Designing a minibinder against CheW

The target is the CheW protein from Betaproteobacteria.

Target sequence: MKLAVAFSLAEQRFALPVQWVEQVVRAVAVTPLPKAPPVVRGIIDFRGEVVPVMDIRQRLDLPSRPMALSDQIIIARASGRHIAFCVEAIIGVVEWDGADFVATNTIVSGVEFLDGVVRNQEGMILVYDPDAFFLPAEQLMLDQAMGQDHVHG

Starting binder sequence: MTEEEKEKLAEKAVEILKEYAKENPEEIKSLEVERVVVDDELYDGVRPVYIFAIINGEHKLVRISLYNEDGDNYTVNDVAIYDVDQLR

Predicted complex (target, then binder):
């Protein structure tokens, strides 16, 4: 049995497994980060930690738009670090078991960010694994832009 | 996990939430547990247990994270309350 936080972007429904969700907060100003990979909008401060803000619209092939004050920010854990991204609205928690879930590897190759799909009476909810938002090469570029070295503990 | 193990964890998680509410009466004035979901997987040695609850008249999701120290004993790792409700 799995749970995910469902959210909306561009009138579509997406979800992130709850075990990877650290917090949901109202939108705050994002500080641009020079030399960051294109997927990174910038950085925010979360409880004294610098957290990259991902451009999830670009990653999902959705129309670009500026962040609005009405947006919410999901802070999640991906690849051993916190990341953040803006969503238009938090819809609620969706629940499924293996029978209600269609894994991406049985749908279409090249959908590298989609973990699978949950179908309910209102339609489809696209479930994403936050690890897929952040490619290894992009993690390295971000580490270099932040002055971090991935070889030390 | 067996269904019996999940039920035991669910009961422990609810007890933890009730104790938390008793220790925080100004934050939690009323508590009604709606249902409990035990995650089948461990994350870094921790098992999340999710509680859909009504806290102060509002629907919330609670995550109780438990360490399994020796197979039968669990200790509280974390308690988190999310201002989100189940999707209808």

All structures and binding effects described here are computed rather than measured, and they may be mistaken.

What happens with leucine in place of the binder's Arg63?

Prediction: Binding is predicted to be much weaker. In the starting design, Arg63 reaches from the third strand to form a hydrogen bond with the backbone of target Val21. Leucine is shorter and cannot donate such a bond, which may be why the variant has no reliable placement on the target. The starting design remains the best so far.

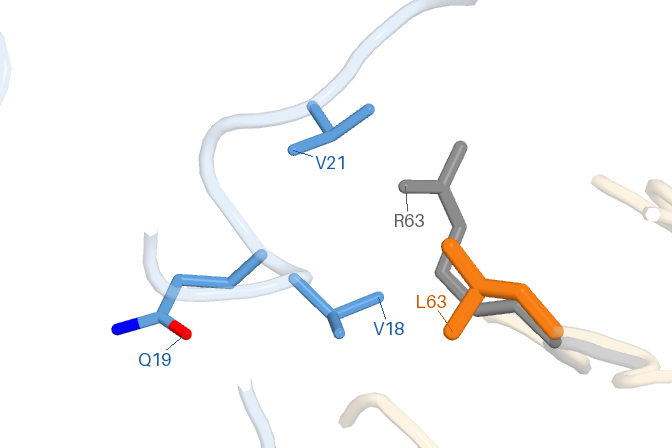
Leucine in place of Arg63, overlaid on the earlier pose near target Val18, Gln19 and Val21, with the old side chain gray, the new one orange and target residues blue. Only one of the repeated predictions is pictured each time, with dashes for its possible hydrogen bonds; the description keeps to bonds found in a majority of the models.

How does the binder fare with glutamate in place of both Leu61 and Arg88?

Prediction: The pair is computed to be strongly unfavorable, and no dependable binding arrangement emerges. Leu61, on the third strand, rests against target Leu3, Val18 and Val93, while Arg88 at the chain's end only grazes target Glu122. Putting a charge against that hydrophobic patch is a plausible cause, though the two effects cannot be separated. Neither substitution is kept.

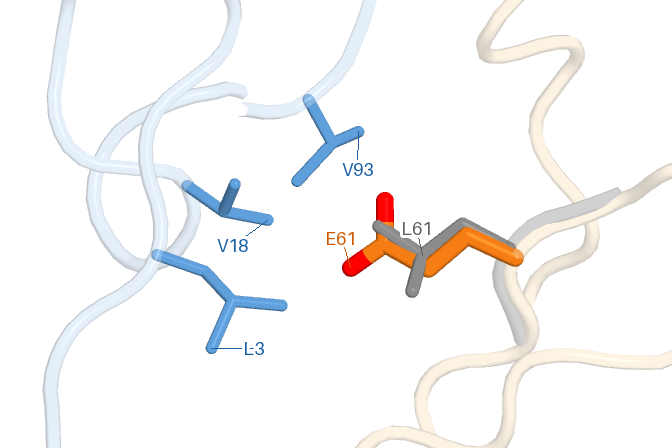
Glutamate in place of Leu61, overlaid on the earlier pose beside target Leu3, Val18 and Val93.

What is the effect of glutamine in place of the binder's Arg63?

Prediction: The modelled interface deteriorates. Glutamine only brushes target Val18 and Gln19, without arginine's bond to the Val21 backbone. The binder shifts, losing hydrogen bonds from its Tyr43 and Tyr50 to target Gln19 and from its Tyr82 to target Val21. Polarity alone appears insufficient here, and Arg63 stays.

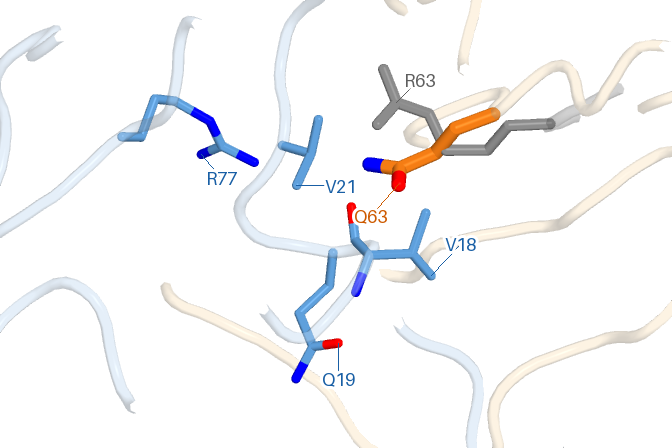
Glutamine in place of Arg63, with target Val18, Gln19, Val21 and Arg77.

And with threonine in place of the binder's Phe52?

Prediction: This is predicted to impair binding severely, leaving the binder's position uncertain. Phe52, on the second strand, lays its ring against target Leu3 and Val93. Small, partly polar threonine probably cannot cover the same hydrophobic surface. Phenylalanine is retained.

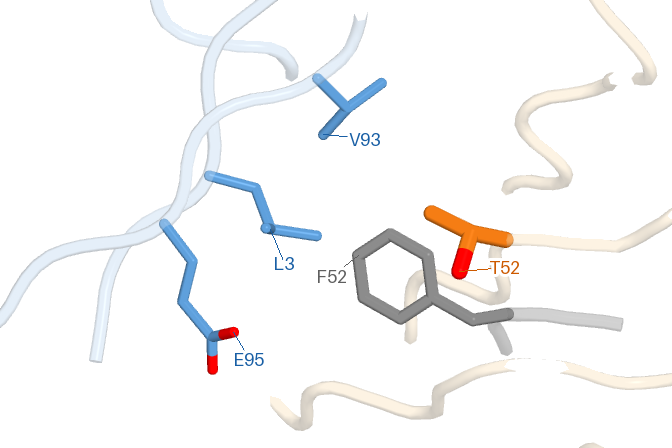
Threonine in place of Phe52, with target Leu3, Val93 and Glu95.

What if the binder has threonine in place of Val38, proline in place of Tyr43, tryptophan in place of Val84 and arginine in place of Gln86?

Prediction: Predicted binding is far weaker, with no convincing model of the complex. Val38, on the first strand, and Gln86, in the C-terminal loop, have only marginal contact with the target. Tyr43, in another loop, hydrogen-bonds to target Lys2 and Gln19 and lies against Gln19 and Trp20, while Val84 touches target Val93. Proline lacks tyrosine's aromatic ring and hydroxyl, and tryptophan may crowd the loop, but no single cause is established. The set is discarded.

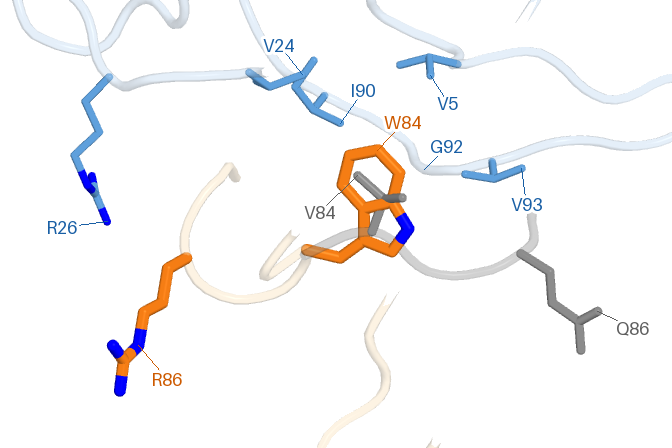
Tryptophan in place of Val84 and arginine in place of Gln86, with target Val5, Val24, Arg26, Ile90, Gly92 and Val93.

What if the binder has valine in place of Ile16, lysine in place of Leu66, proline in place of Val84 and glycine in place of Gln86?

Prediction: The modelled interface improves. Position 16, in the first helix, and position 66, on the third strand, make no lasting target contact before or after. Pro84 gives up valine's contact with target Val93, and Gly86 grazes target Ile91 and Glu122 where glutamine grazed Val93.

The binder also shifts. Its Val79 gains a backbone-to-backbone hydrogen bond with target Val24, and its Ala80 settles against the same residue. Meanwhile Tyr43 and Tyr50 lose their hydrogen bonds to target Gln19, and Leu61 leaves target Val18. Proline and glycine may reshape the loop so that the fourth strand can pair with the target, but no substitution can be credited alone. All four carry forward in the best design so far.

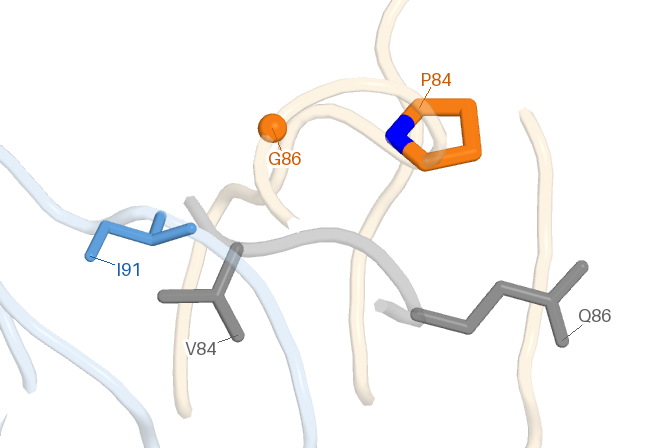
Glycine in place of Gln86 and proline in place of Val84 near target Ile91, with the old binder overlaid on the new pose.

How does lysine in place of the binder's Arg63 compare with the best design so far?

Prediction: Predicted binding is weaker. Arg63 now hydrogen-bonds to the backbone of target Val18, Val21 and Glu22, whereas lysine bonds to the backbone of Gln19. The binder moves, and its Val79 and Ala80 lose hold of target Val24. Since lysine keeps the positive charge, the difference probably lies in arginine's longer reach and broad guanidinium group, which can bridge neighboring carbonyls. Arg63 stays.

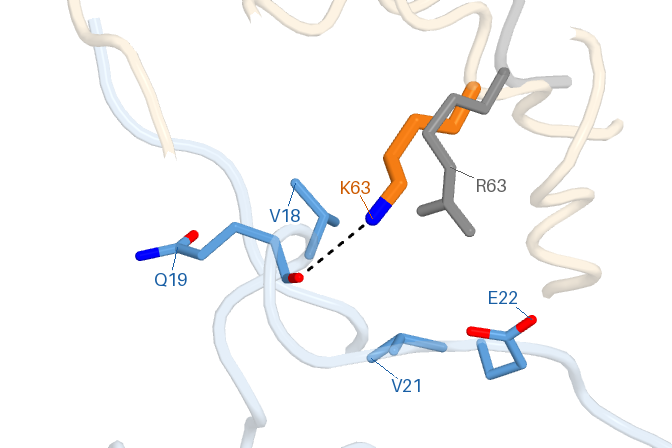
Lysine in place of Arg63, with target Val18, Gln19, Val21 and Glu22.

What follows from isoleucine in place of the binder's Tyr50?

Prediction: The substitution is computed to be highly unfavorable, and the binder finds no well-defined position. Tyr50, on the second strand, covers target Leu3 and Val18. Isoleucine is hydrophobic and suits a strand, but it may lack the reach and flat face needed to span them. It is not adopted.

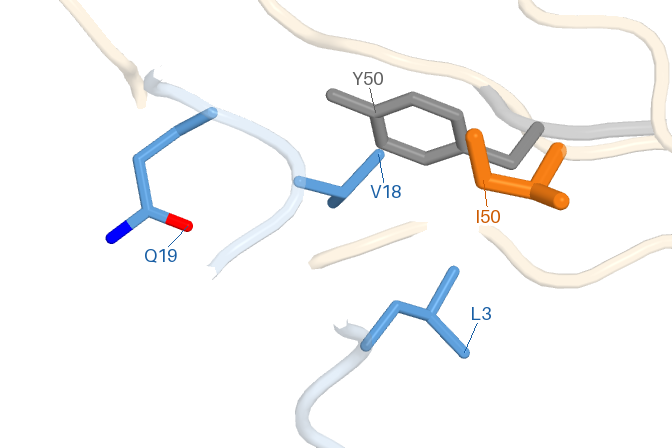
Isoleucine in place of Tyr50, overlaid on the earlier pose beside target Leu3, Val18 and Gln19.

What about leucine in place of the binder's Tyr82?

Prediction: Predicted binding is essentially unchanged. From the fourth strand, leucine sits against target Gly92 and Val93 just as tyrosine does, and binder Glu41 picks up a contact with target Lys2. In this pose, nonpolar contact seems to be enough at position 82. With no clear gain, the best design so far keeps Tyr82.

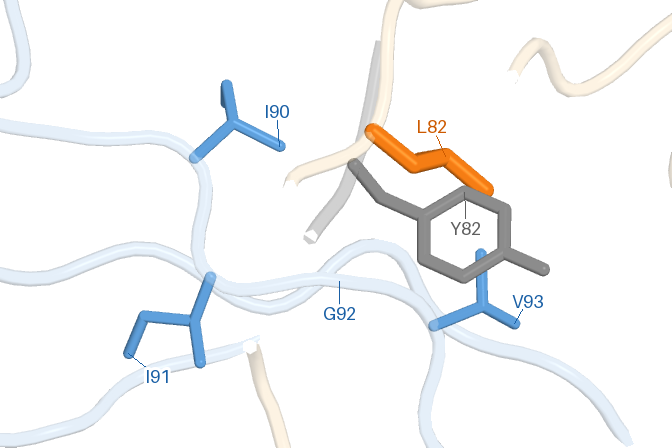
Leucine in place of Tyr82, with target Ile90, Ile91, Gly92 and Val93.

What happens with arginine in place of the binder's Pro48?

Prediction: This is predicted to improve binding. Pro48, on the second strand, has no persistent target contact, whereas arginine extends to hydrogen-bond with the backbone of target Gln19. Binder Arg63 gains a salt bridge with target Glu22 while losing its bond to the Val18 backbone, and the salt bridge between binder Glu41 and target Lys2 disappears. A further long donor facing this stretch of backbone apparently outweighs the losses. Arg48 joins the best design so far.

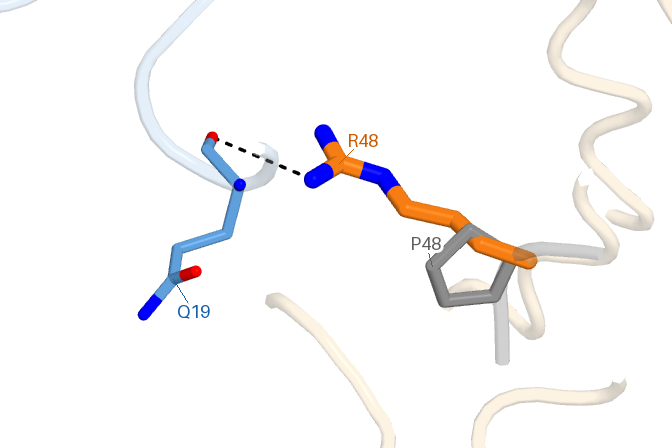
Arginine in place of Pro48, with target Gln19.

How does the binder fare with isoleucine in place of Val37, glutamate in place of Asp39, aspartate in place of Ala80 and valine in place of Ile81?

Prediction: The modelled interface deteriorates sharply, and no trustworthy pose remains. Val37, on the first strand, contacts target Met1 and Leu3, while Asp39 in the following loop has no stable contact. On the fourth strand, Ala80 meets target Val24, and Ile81 skims target Gln72 and Ile90. Aspartate beside Val24 is the likeliest problem because burying a charge is costly, although the other, conservative substitutions could contribute. None is kept.

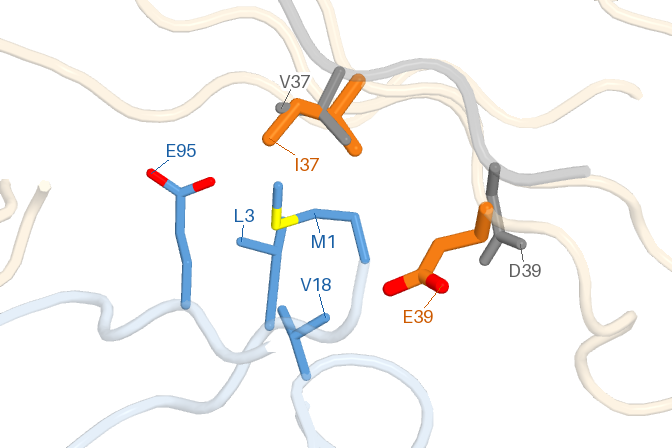
Isoleucine in place of Val37 and glutamate in place of Asp39, with target Met1, Leu3, Val18 and Glu95.

What if the binder has leucine in place of Phe52 and aspartate in place of Arg63?

Prediction: Predicted binding is much weaker. Leu52 only brushes target Val93, where phenylalanine covers both Leu3 and Val93. Asp63 makes no lasting contact, forfeiting arginine's bonds to the backbone of target Val21 and Glu22 and its salt bridge with Glu22. Binder Arg48 also loses target Gln19 and ends up near the like-charged target Arg77. Both substitutions probably hurt, in unknown proportion, and both are dropped.

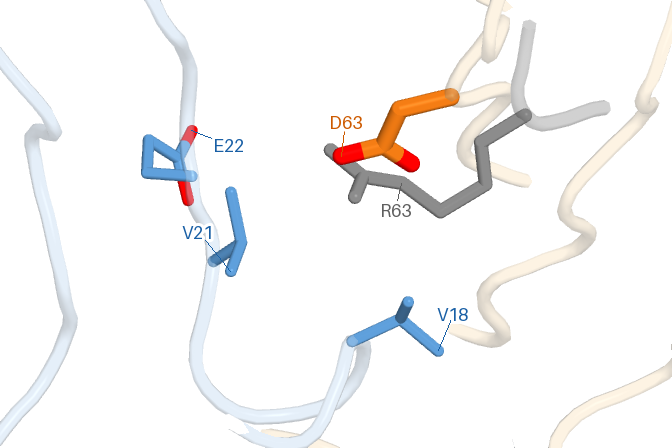
Aspartate in place of Arg63, with target Val18, Val21 and Glu22.

What is the effect of leucine in place of the binder's Tyr50?

Prediction: It is predicted to impair binding greatly. Leucine keeps tyrosine's contact with target Val18 but misses Leu3. Binder Val37 also loses target Leu3, and binder Leu87 loses target Ile91. Together with the isoleucine variant, this suggests that position 50 needs a broad ring and not merely a hydrophobic side chain. Tyr50 remains.

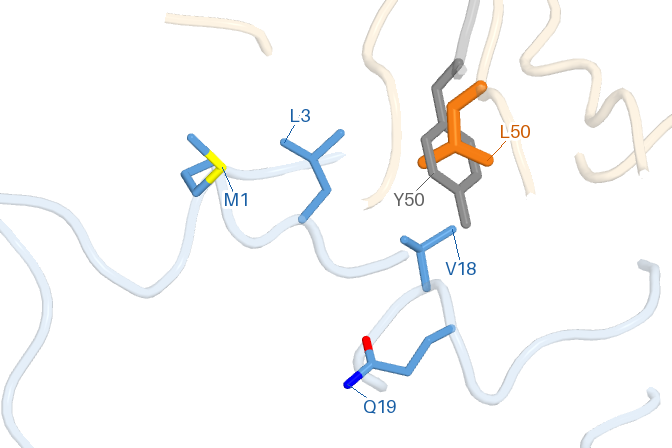
Leucine in place of Tyr50, with target Met1, Leu3, Val18 and Gln19.

And with glutamate in place of the binder's Asp40 and leucine in place of its Ala80?

Prediction: The pair is computed to be favorable. Loop position 40 has no consistent target contact with either residue. Ala80 reaches only target Val24, whereas leucine nestles among Val5, Val24 and Val93, and binder Tyr43 gains contact with target Trp20. Better filling of the space among these valines is the likely explanation, though leucine is not tested alone. Both substitutions enter the best design so far.

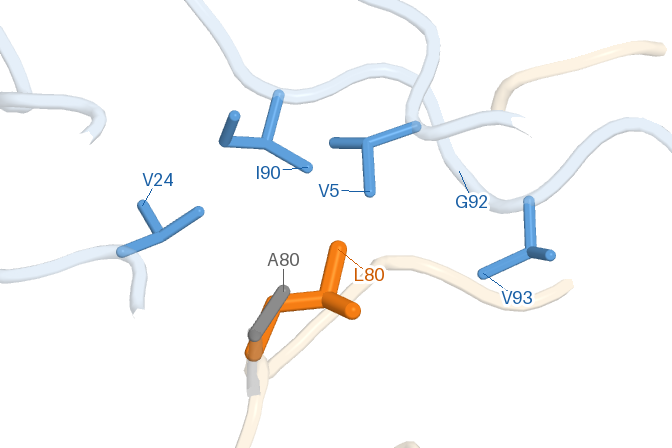
Leucine in place of Ala80, with target Val5, Val24, Ile90, Gly92 and Val93.

What follows from leucine in place of the binder's Asp83?

Prediction: Binding is predicted to be far weaker. Asp83, in the loop after the fourth strand, hardly touches target Ile91, while leucine presses against target Gly92 and Val93. However, binder Val79 loses its backbone bond with target Val24, and Leu80 loses target Val5 and Val24. The new contact seems to pull the strand away from a more valuable one, so Asp83 stays.

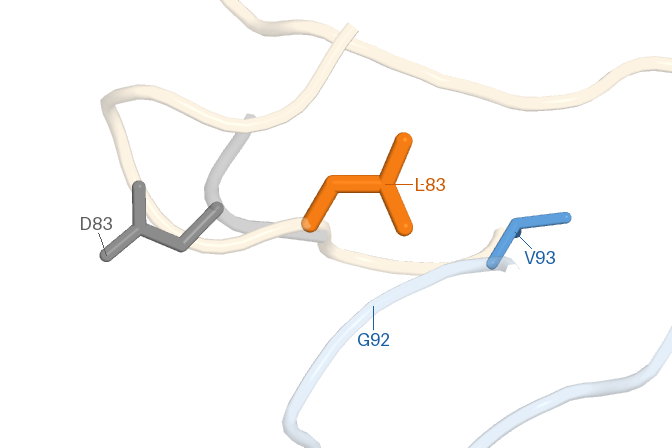
Leucine in place of Asp83 beside target Gly92 and Val93, with the old binder overlaid on the new pose.

The best design overall is the variant that introduces Glu40 and Leu80, which also carries Val16, Arg48, Lys66, Pro84 and Gly86. Its predicted binding is far stronger than that of the starting design, and its interface is modelled with confidence.

Final binder sequence: MTEEEKEKLAEKAVEVLKEYAKENPEEIKSLEVERVVVDEELYDGVRRVYIFAIINGEHKLVRISKYNEDGDNYTVNDVLIYDPDGLR

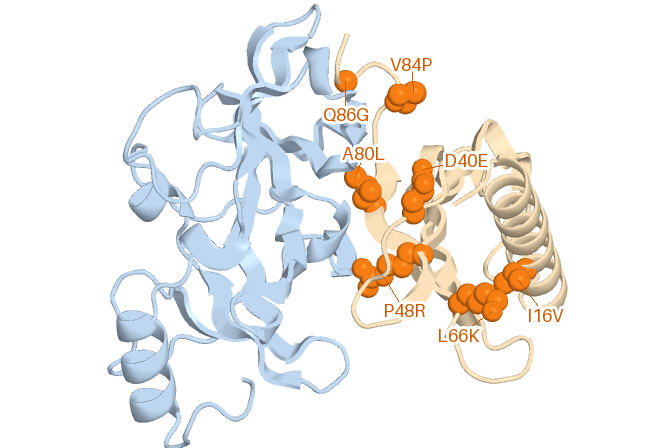
The whole final complex, with the target pale blue, the binder pale orange and side chains that differ from the start shown as orange spheres.

Against CheW, the predictions favor a binder that covers the hydrophobic surface around target Leu3, Val18 and Val93, with aromatic rings at binder positions 50 and 52 and nonpolar Val37 and Leu61 alongside. They favor a fourth strand that pairs with target Val24 through the backbone of Val79, with leucine at position 80 among the target's valines. Tyrosine or leucine serves at position 82, and Leu87 covers target Ile91 through Val94.

At the polar edge, the predictions favor arginine at binder positions 48 and 63, bonding to the backbone of target Gln19, Val21 and Glu22, with Arg63 also meeting the charge of Glu22. The final model additionally keeps binder Arg35 paired with target Glu95, and binder Tyr43 against target Gln19 and Trp20.

The predictions argue against replacing Arg63, even with lysine, against smaller side chains at positions 50 and 52, and against leucine at position 83 or similar added contacts that cost the pairing with target Val24. Acidic residues at positions 61 and 80 also look unfavorable, though these appear only in combination with other substitutions.